A nanobody against a DUF4276 family protein

The starting design is a nanobody that meets its target, a DUF4276 family protein from unclassified Desulfobacteraceae, with all three binding loops. CDR1 and CDR2 sit against strands and a helix near the target's C-terminus, while CDR3 rests along another helix. The structures are models, and every effect on binding is a computed judgment of the modelled interface, with nothing measured.

Target sequence: MVLHIFTEEASFKLMTDYIVPQLLPEGVNFRVYTHQGKQDLEKALESTVPRISRMPGSRILITRDKDTADCRHLKNKLLKLIEEKCQCPYLVRIICHELECWYLGDLQAIKAAYPRFAPDKHINSSVFRNVDNIQNAPEKILNIVPELNKREYLPKLEFSRKVAAHLSVKRNTSTSFRHFVSAVKRLTAIA

Starting nanobody: QVQLVESGGGLAQAGGSLRLSCAASGRTFGIEVMAWFRQPPGKEREFVAAGEYDDGKTYYADSVKGRFTISRDNAKNTVYLQMNSLKPEDTAVYYCAASLNPASDNPKYYQYWGQGTQVTVSS

Computed backbone of the complex, before any changes:
Amino acid sequence: MVLHIFTEEASFKLMTDYIVPQLLPEGVNFRVYTHQGKQDLEKALESTVPRISRMPGSRILITRDKDTADCRHLKNKLLKLIEEKCQCPYLVRIICHELECWYLGDLQAIKAAYPRFAPDKHINSSVFRNVDNIQNAPEKILNIVPELNKREYLPKLEFSRKVAAHLSVKRNTSTSFRHFVSAVKRLTAIA
Amino acid sequence: QVQLVESGGGLAQAGGSLRLSCAASGRTFGIEVMAWFRQPPGKEREFVAAGEYDDGKTYYADSVKGRFTISRDNAKNTVYLQMNSLKPEDTAVYYCAASLNPASDNPKYYQYWGQGTQVTVSS
């Protein structure tokens, strides 16, 4: 069995390379396919996905950022591109709003990478009650992480590299992240 | 192609109970939500309850909260509606629905529908 994960960009792959092995049954492999934006991903749904879906033991997970679109409309668009062409089990997941919300769902992972960060000062605030609703998650990270708060913008690849290795599936409070975890488990379940 | 089959409808007295079941078959992988809608005589189809696959979240119309309970067996792709404290205004054809999208009270977001089961509540 091979889980094939399609995503828009490389920063998502960096996170999934740490998380997905924690979710997979023994003997299940995975690959992450990165793309150069939404149109490139949609081309893969029409060509590469159908081809891979005919390979024995394939399972397909398609991920895409929400952006400003309605999640239901966006998911329906992606489903229509593949539903008659994909011959293996597949799921579509919309990432709300951006990857950095998933990191904010695990403040302890951030603490492990940035020792001066104090999760206790933030964990009970109303902002962290639903991390998927945080607007401009990169700016929020800059503002609350002392090692980063003097930077003009979040160095997303450096941040992902340092934090991703400390992520815990069980600690993460992001609903969008939990739905991604559920999709991986559902696709790779040995029944 | 997903087929939905309802069962458990029938006649009940006011204050009584019924339990509806809906089993999904066919290409059921990817169903995210199973839900109940109802169509009272001479009215439009209205939302009753929904159960999501992920985290088991449930949603209810205000008119049934506290009286109806939705539950879902994800392994069997089956949803149940326990209807307690039935009222004559609960009389309707009850439809099972399934969606590849998150729960909604709007029937246009449901791709698959059952044929319906009649529930009649007498005074």
């Amino acid at each position: 069995m091979v889980l094939h994960i399609f995503t828009e960009e490389a920063s998502f792959k960096l996170m999934t390379d740490y998380i997905v092995p924690q979710l997979l049954p023994e003997g299940v492999n995975f690959r992450v396919y990165t793309h150069q934006g939404k149109q490139d991903l949609e081309k893969a749904l029409e060509s590469t996905v159908p081809r891979i879906s005919r390979m024995p033991g394939s399972r397909i997970l398609i991920t895409r950022d929400k952006d400003t679109a309605d999640c239901r409309h966006l998911k329906n668009k992606l489903l229509k591109l593949i539903e008659e062409k994909c011959q293996c089990p597949y799921l579509v997941r919309i990432i709300c709003h951006e990857l950095e919300c998933w990191y904010l769902g695990d403040l302890q992972a951030i603490k492990a990478a940035y020792p001066r960060f104090a999760p206790d000062k933030h964990i009970n605030s109303s902002v962290f009650r639903n991390v998927d609703n945080i607007q401009n998650a990169p700016e929020k990270i800059l503002n609350i992480v002392p090692e980063l708060n003097k930077r003009e913008y979040l160095p997303k690849l450096e941040f992902s590299r340092k934090v991703a290795a400390h992520l815990s599936v069980k600690r993460n409070t992001s609903t969008s992240f939990r739905h991604f975890v559920s999709a991986v488990k559902r696709l790779t379940a040995i029944a | 192609q997903v087929q939905l089959v309802e069962s458990g409808g029938g006649l009940a007295q006011a204050g009584g109970s019924l339990r509806l079941s809906c089993a999904a078959s066919g290409r059921t992988f990817g169903i995210e939500v199973m839900a109940w809608f109802r169509q009272p005589p001479g009215k439009e189809r209205e939302f009753v309850a929904a159960g999501e696959y992920d985290d088991g979240k449930t949603y209810y119309a205000d008119s049934v909260k506290g009286r109806f309970t939705i539950s879902r067996d994800n392994a069997k792709n089956t949803v149940y509606l326990q209807m307690n404290s039935l009222k004559p205004e609960d009389t309707a054809v009850y439809y099972c629905a399934a969606s590849l999208n998150p729960a909604s009270d709007n029937p246009k977001y449901y791709q698959y529908w059952g044929q319906g089961t009649q529930v009649t509540v007498s005074s």

Numbering runs sequentially along each chain, without an antibody scheme. The binder's Glu32 forms salt bridges with the target's Lys75, Arg93 and Arg186, and the binder's Asp54 also pairs with Arg93. Each round mutates the binder and compares it with the reference, the best design so far, which changes only when a variant ranks higher.

Round 1. In CDR2, Tyr53 lies against the target's Arg186. What does arginine in place of Tyr53 do?

Prediction: The variant ranks level with the reference and is set aside. Arg53 still touches Arg186, and the retained packing may offset the cost of bringing like charges together.

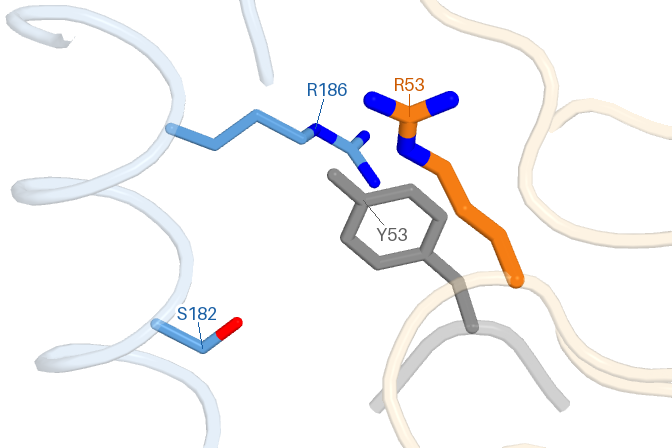
Arginine in place of Tyr53 near the target's Ser182 and Arg186, with the old side chain gray, the new one orange and target residues blue. The close-ups each come from a single predicted structure, whose polar contacts are dashed; only those that persist from model to model count as bonds in the text.

Round 2. In CDR1, Phe29 contacts the target's Pro89, Leu91, Arg186 and Leu187, while Gly30 only grazes Leu91 and Arg186. What happens with tryptophan in place of Phe29 and leucine in place of Gly30?

Prediction: Modelled binding is stronger, and both mutations enter the reference. Trp29 lies against the target's Pro89, Tyr90 and Ile190, hydrogen-bonds to the Tyr90 backbone and uses its own backbone to bond to Arg186. Leu30 leans on Tyr90, and the binder's Arg27 gains hydrogen bonds to Tyr90 and the Glu83 backbone. Better coverage of this largely nonpolar patch probably helps, though neither mutation can be credited alone.

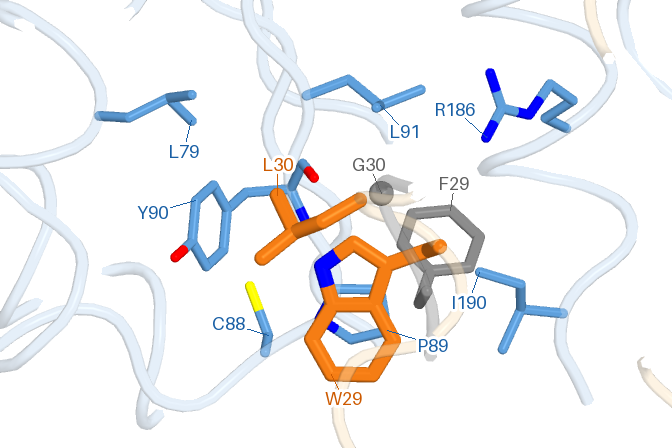
Tryptophan in place of Phe29 and leucine in place of Gly30, with target residues including Pro89, Tyr90 and Ile190.

Round 3. Leu30 now rests on the target's Tyr90. How does tyrosine in place of Leu30 fare?

Prediction: It scores below the reference, so leucine stays. The model cannot place this variant reliably, leaving it a guess that the longer, rigid side chain fits poorly.

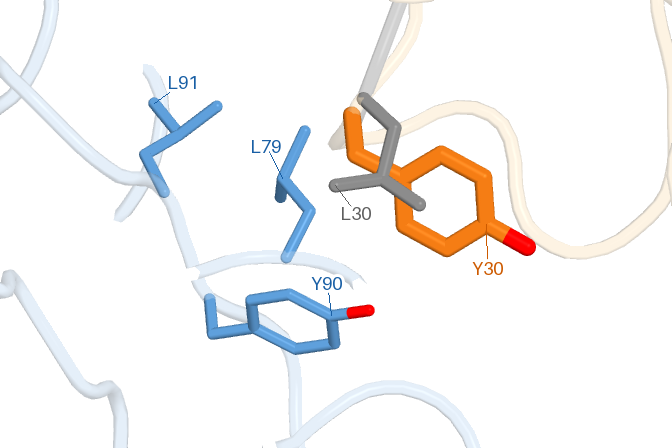
Tyrosine in place of Leu30, with the target's Leu79, Tyr90 and Leu91.

Round 4. The backbone of Ile31 in CDR1 hydrogen-bonds to the target's Arg186. What follows from proline in place of Ile31?

Prediction: The modelled interaction gets weaker, and isoleucine is kept. No dependable pose emerges. Proline restricts the backbone and lacks an amide hydrogen, either of which could disturb the loop.

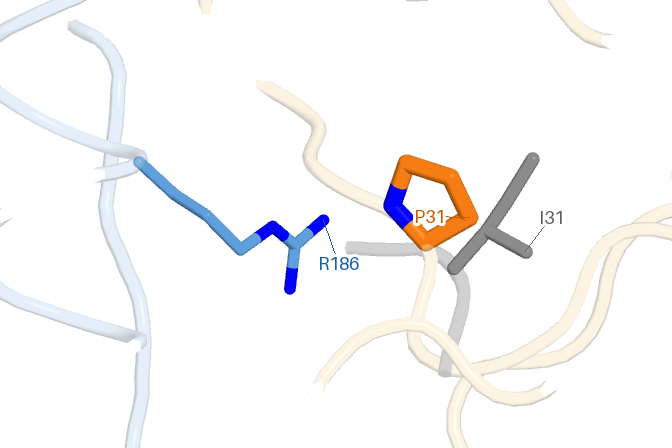
Proline in place of Ile31, with the target's Arg186.

Round 5. In CDR3, Leu100 touches the target's Leu79 and makes a backbone hydrogen bond to Lys75. What about glutamate in place of Leu100?

Prediction: The mutation is predicted to destabilize the complex and is dropped. The backbone bond survives, but the Leu79 contact goes and no salt bridge appears. A charged group seems a poor partner for that nonpolar neighbor.

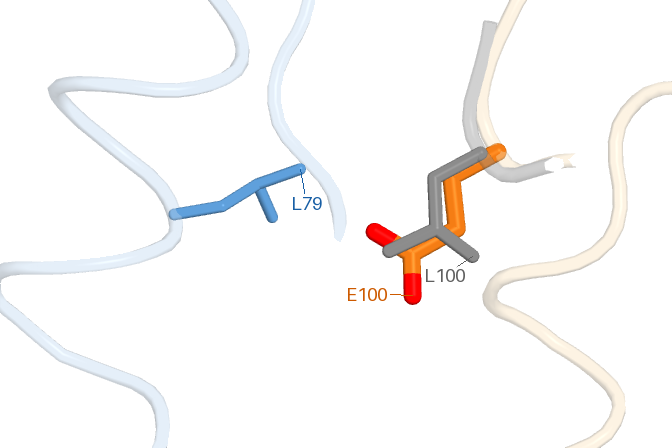
Glutamate in place of Leu100, with the target's Leu79.

Round 6. Arg27 in CDR1 hydrogen-bonds to the target's Tyr90 and the backbones of Glu83 and Cys86. What is the effect of isoleucine in place of Arg27?

Prediction: This variant ranks lower, and arginine remains. Its placement is uncertain, but an isoleucine side chain cannot donate those hydrogen bonds, which may account for the decline.

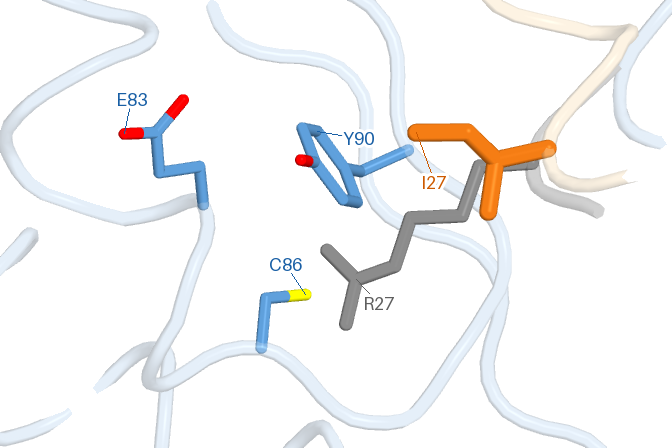
Isoleucine in place of Arg27, with the target's Glu83, Cys86 and Tyr90.

Round 7. Trp29 covers the target's Pro89, Tyr90 and Ile190. How does the design respond to glycine in place of Trp29?

Prediction: It scores far below the reference and is discarded. The model settles on no clear arrangement. Removing the rings probably takes away an anchor, and glycine may also loosen the loop.

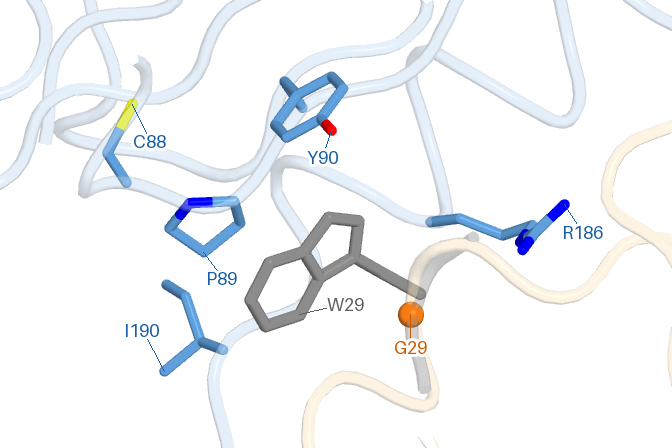
Glycine in place of Trp29, with target residues including Pro89, Tyr90 and Ile190.

Round 8. Asn101 in CDR3 touches the target's Arg72 and hydrogen-bonds to Asn76. What does arginine in place of Asn101 bring?

Prediction: Computed binding is weaker, so asparagine stays. There is no trustworthy pose to inspect, but a long, positive side chain plausibly sits badly beside the target's Arg72 and Lys75.

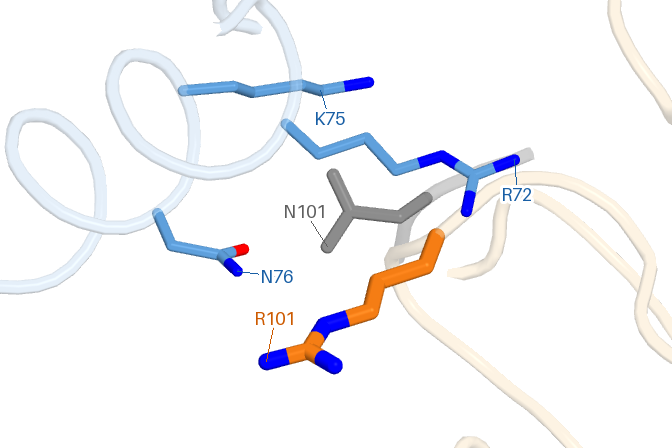
Arginine in place of Asn101, with the target's Arg72, Lys75 and Asn76.

Round 9. Pro102 in CDR3 meets the target through a backbone hydrogen bond to Arg72. What happens with tyrosine in place of Pro102?

Prediction: The mutation is predicted to stabilize the complex and joins the reference. Tyr102 keeps the bond and settles against the target's Cys71, Arg72 and Lys75. Its ring probably benefits from the long hydrocarbon stems of arginine and lysine. Elsewhere, the binder's Asp55 gains a hydrogen bond to His179 and Asn101 gains one to the Arg72 backbone, while Leu100 loses its hold on Lys75 and Leu79.

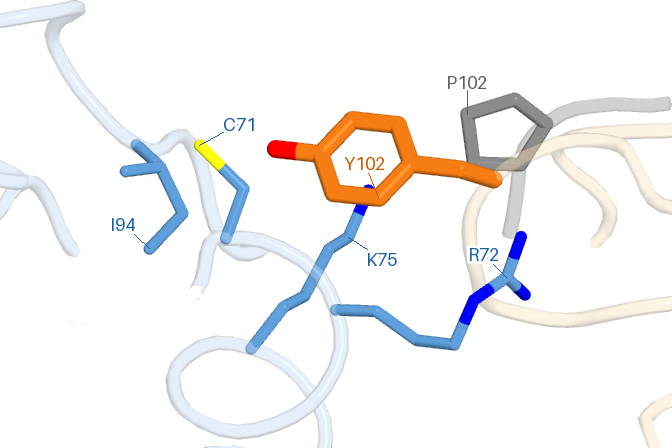
Tyrosine in place of Pro102, with the target's Cys71, Arg72, Lys75 and Ile94.

Round 10. Tyr102 lies against the target's Cys71, Arg72 and Lys75. How does phenylalanine in place of Tyr102 compare?

Prediction: It ranks lower, and tyrosine is retained. Phe102 packs only against Arg72, and the binder's Ala103 and Tyr109 lose contacts with that residue. The hydroxyl may help seat the ring, although it has no identified hydrogen bond.

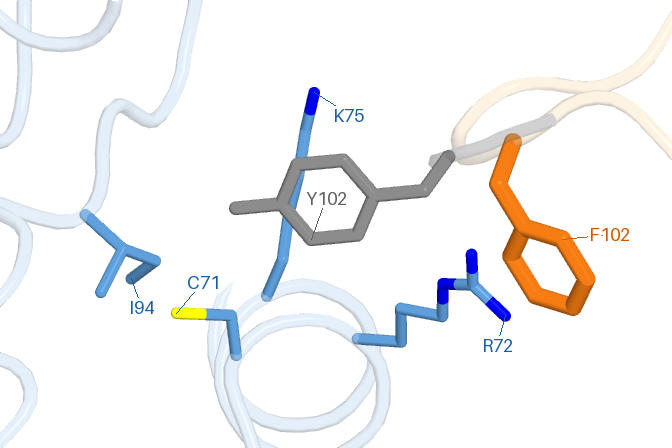
Phenylalanine in place of Tyr102, with the target's Cys71, Arg72, Lys75 and Ile94.

Round 11. Ala103 in CDR3 makes a backbone hydrogen bond to the target's Arg72. What comes of proline in place of Ala103?

Prediction: The variant scores above the reference and replaces it. Pro103 makes the same bond, and the distant Arg27 picks up one to the target's Cys86 backbone. The local contacts do not explain the gain, but proline may stiffen CDR3 in a useful shape.

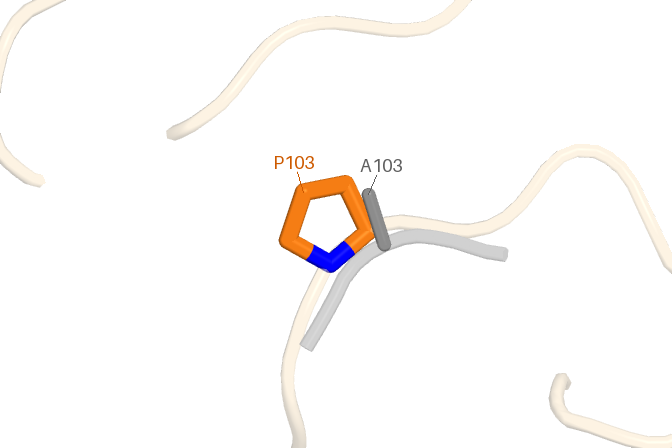
Proline in place of Ala103, with no target residue near enough to be drawn.

Round 12. Tyr53 still rests on the target's Arg186. What does arginine in place of Tyr53 do in this updated reference?

Prediction: Modelled binding is about the same, and tyrosine stays. Arg53 again packs against Arg186 despite their like charges. The binder's Glu32 stops packing on Lys75, and the backbones of Ile31 and Asp54 lose bonds to Arg186 and Ser182 respectively, at little apparent cost.

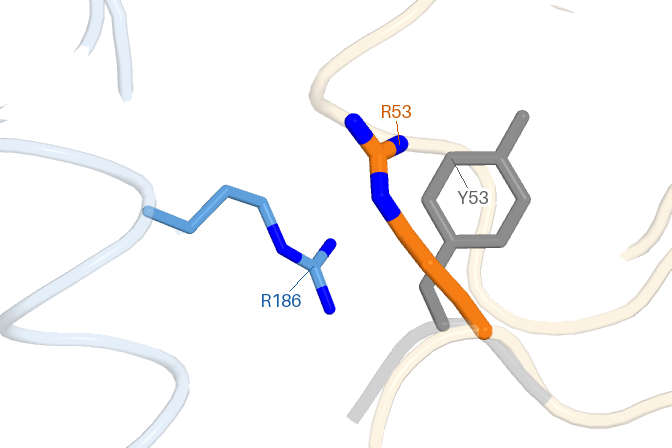
Arginine in place of Tyr53, with the target's Arg186.

Round 13. Asn101 now touches the target's Arg72 and Lys75 and hydrogen-bonds to the Arg72 backbone. What about phenylalanine in place of Asn101?

Prediction: The modelled interaction gets much weaker, and the mutation is rejected. Phe101 spreads over the target's Arg72, Lys75, Asn76 and Leu79, but the hydrogen bond is gone, as is the backbone bond from Tyr102 to Arg72. As with arginine here, bulk may disrupt the loop's fit, even though the ring touches more of the target.

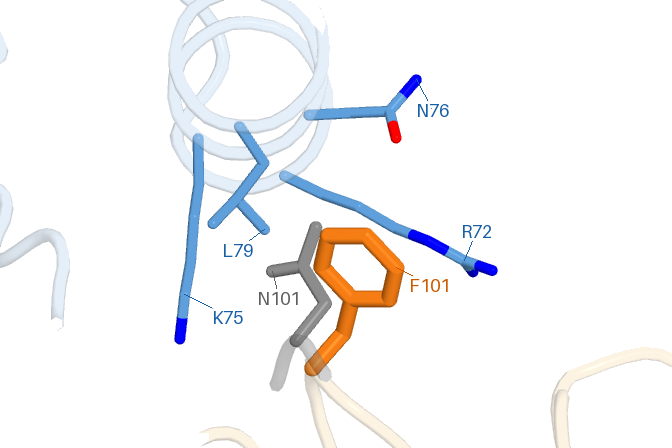
Phenylalanine in place of Asn101, with the target's Arg72, Lys75, Asn76 and Leu79.

Round 14. Trp29 currently contacts the target's Cys88, Pro89, Tyr90 and Ile190, with a backbone bond to Arg186. How does alanine in place of Trp29 fare?

Prediction: It ranks far lower, so tryptophan stays. Ala29 keeps only the backbone bond. Since alanine and glycine both fall steeply, lost packing is a likelier explanation than loop flexibility alone.

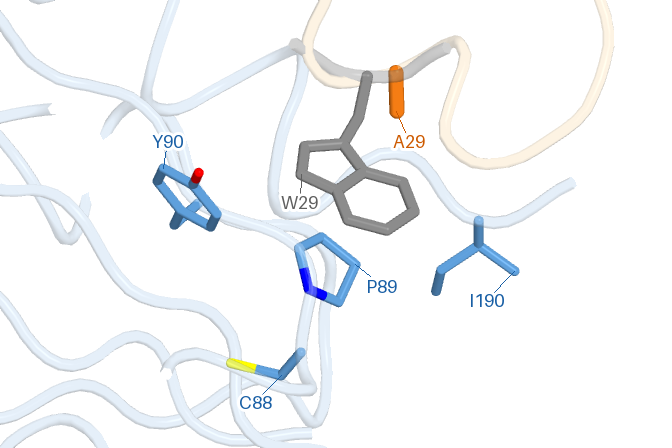
Alanine in place of Trp29, with the target's Cys88, Pro89, Tyr90 and Ile190.

Round 15. The ring of Tyr102 sits against the target's Cys71, Arg72 and Lys75. What results from glutamine in place of Tyr102?

Prediction: Expected binding is weaker, and the reference stands. Gln102 holds on to Arg72 but leaves Cys71 and Lys75. Taken with phenylalanine, this suggests that neither a polar tip nor a ring is enough alone.

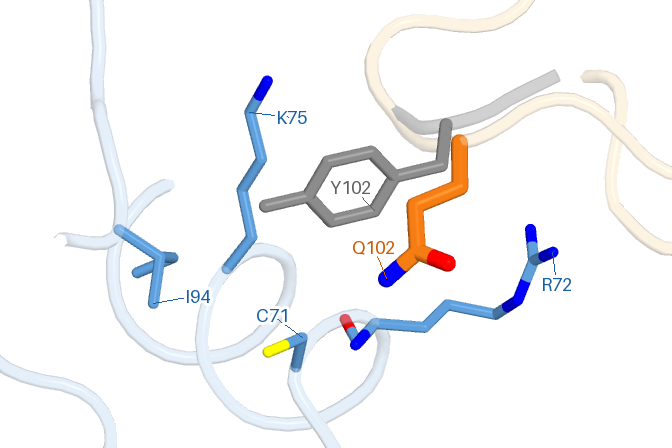
Glutamine in place of Tyr102, with the target's Cys71, Arg72, Lys75 and Ile94.

Round 16. Asn101 contacts the target's Arg72 and Lys75, whereas Asn106, also in CDR3, has no consistent partner on the target. What happens with threonine in place of Asn101 and aspartate in place of Asn106?

Prediction: The pair scores level with the reference and is not carried forward. Thr101 hydrogen-bonds to Arg72 and touches Lys75, while Asp106 finds no lasting contact. A small polar residue seems acceptable at 101, though the two effects cannot be separated.

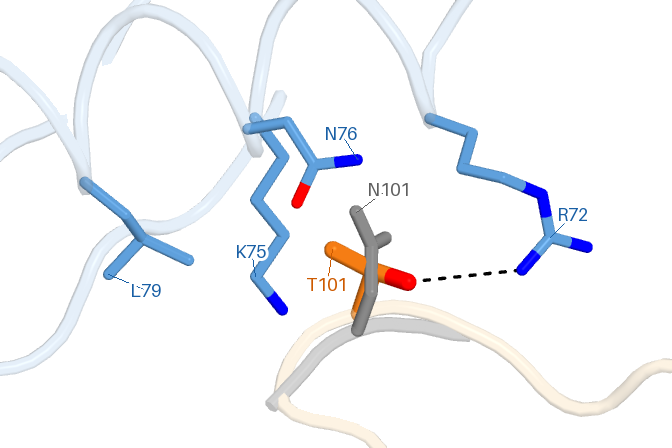
Threonine in place of Asn101, with the target's Arg72, Lys75, Asn76 and Leu79.

Round 17. Tyr102 contacts the target's Cys71, Arg72 and Lys75, and now has Pro103 beside it. What is the effect of proline in place of Tyr102, restoring the starting residue?

Prediction: The reversal is predicted to destabilize the complex greatly and is dropped. Pro102 keeps only the backbone bond to Arg72, and the binder's Asn101 loses its bond to that residue's backbone. Leu100 regains its old contacts, which apparently cannot make up for the missing ring.

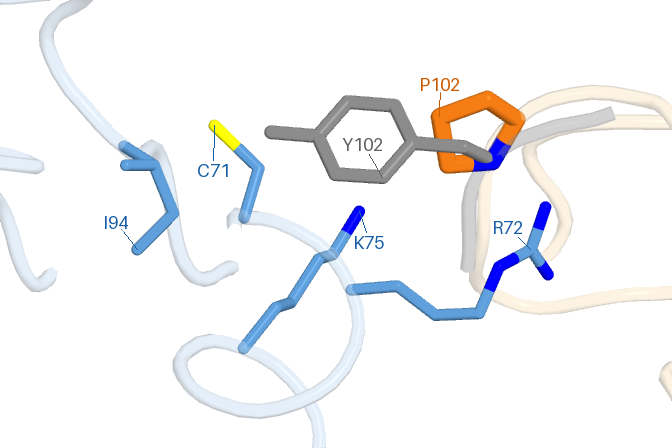
Proline in place of Tyr102, with the target's Cys71, Arg72, Lys75 and Ile94.

Round 18. Tyr109 in CDR3 leans on the target's Arg72. What does glutamate in place of Tyr109 do?

Prediction: The ranking is essentially unchanged, and tyrosine stays. Glu109 still touches Arg72 and adds a salt bridge, while the binder's Arg27 loses its bond to the Glu83 backbone. The charge pair may merely repay the loss of the ring.

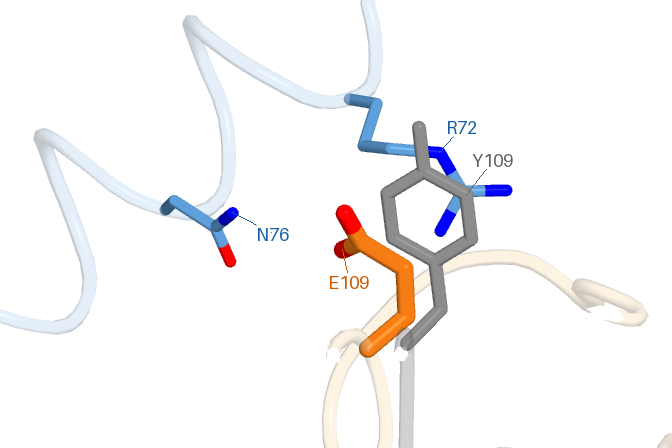
Glutamate in place of Tyr109, with the target's Arg72 and Asn76.

The best design overall comes from round 11 and carries Trp29, Leu30, Tyr102 and Pro103. It ranks far above the start, and its predicted interface is moderately confident.

Final nanobody: QVQLVESGGGLAQAGGSLRLSCAASGRTWLIEVMAWFRQPPGKEREFVAAGEYDDGKTYYADSVKGRFTISRDNAKNTVYLQMNSLKPEDTAVYYCAASLNYPSDNPKYYQYWGQGTQVTVSS

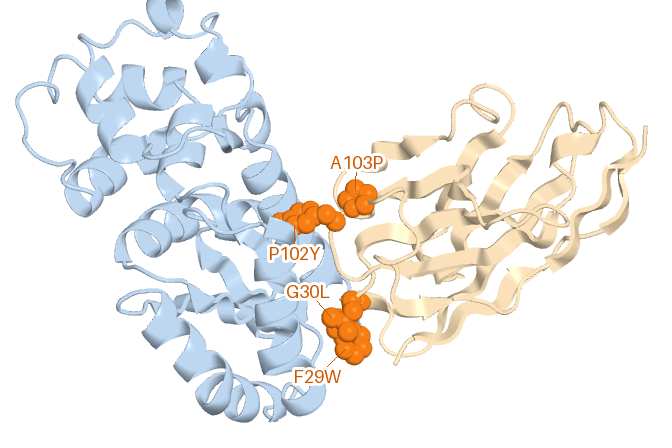
The whole final complex, with the target pale blue, the binder pale orange and side chains that differ from the start as orange spheres.

In CDR1, the predictions favor a large aromatic residue, tryptophan, at binder position 29 to cover the target's Cys88, Pro89, Tyr90 and Ile190. Beside it they favor leucine over tyrosine at 30, and a long hydrogen-bond donor, arginine, at 27. In CDR3, facing the target's Cys71, Arg72 and Lys75, they favor a small polar residue at 101, tyrosine specifically at 102 and proline at 103.

The binder's Glu32 and Asp54 complement the target's basic residues in the models, although neither was mutated to test its importance. Positions 53 and 109 look more tolerant, accepting arginine and glutamate respectively without gain. The predictions argue against shrinking 29, proline at 31, glutamate at 100, bulky residues at 101, and removing either Arg27 or Tyr102.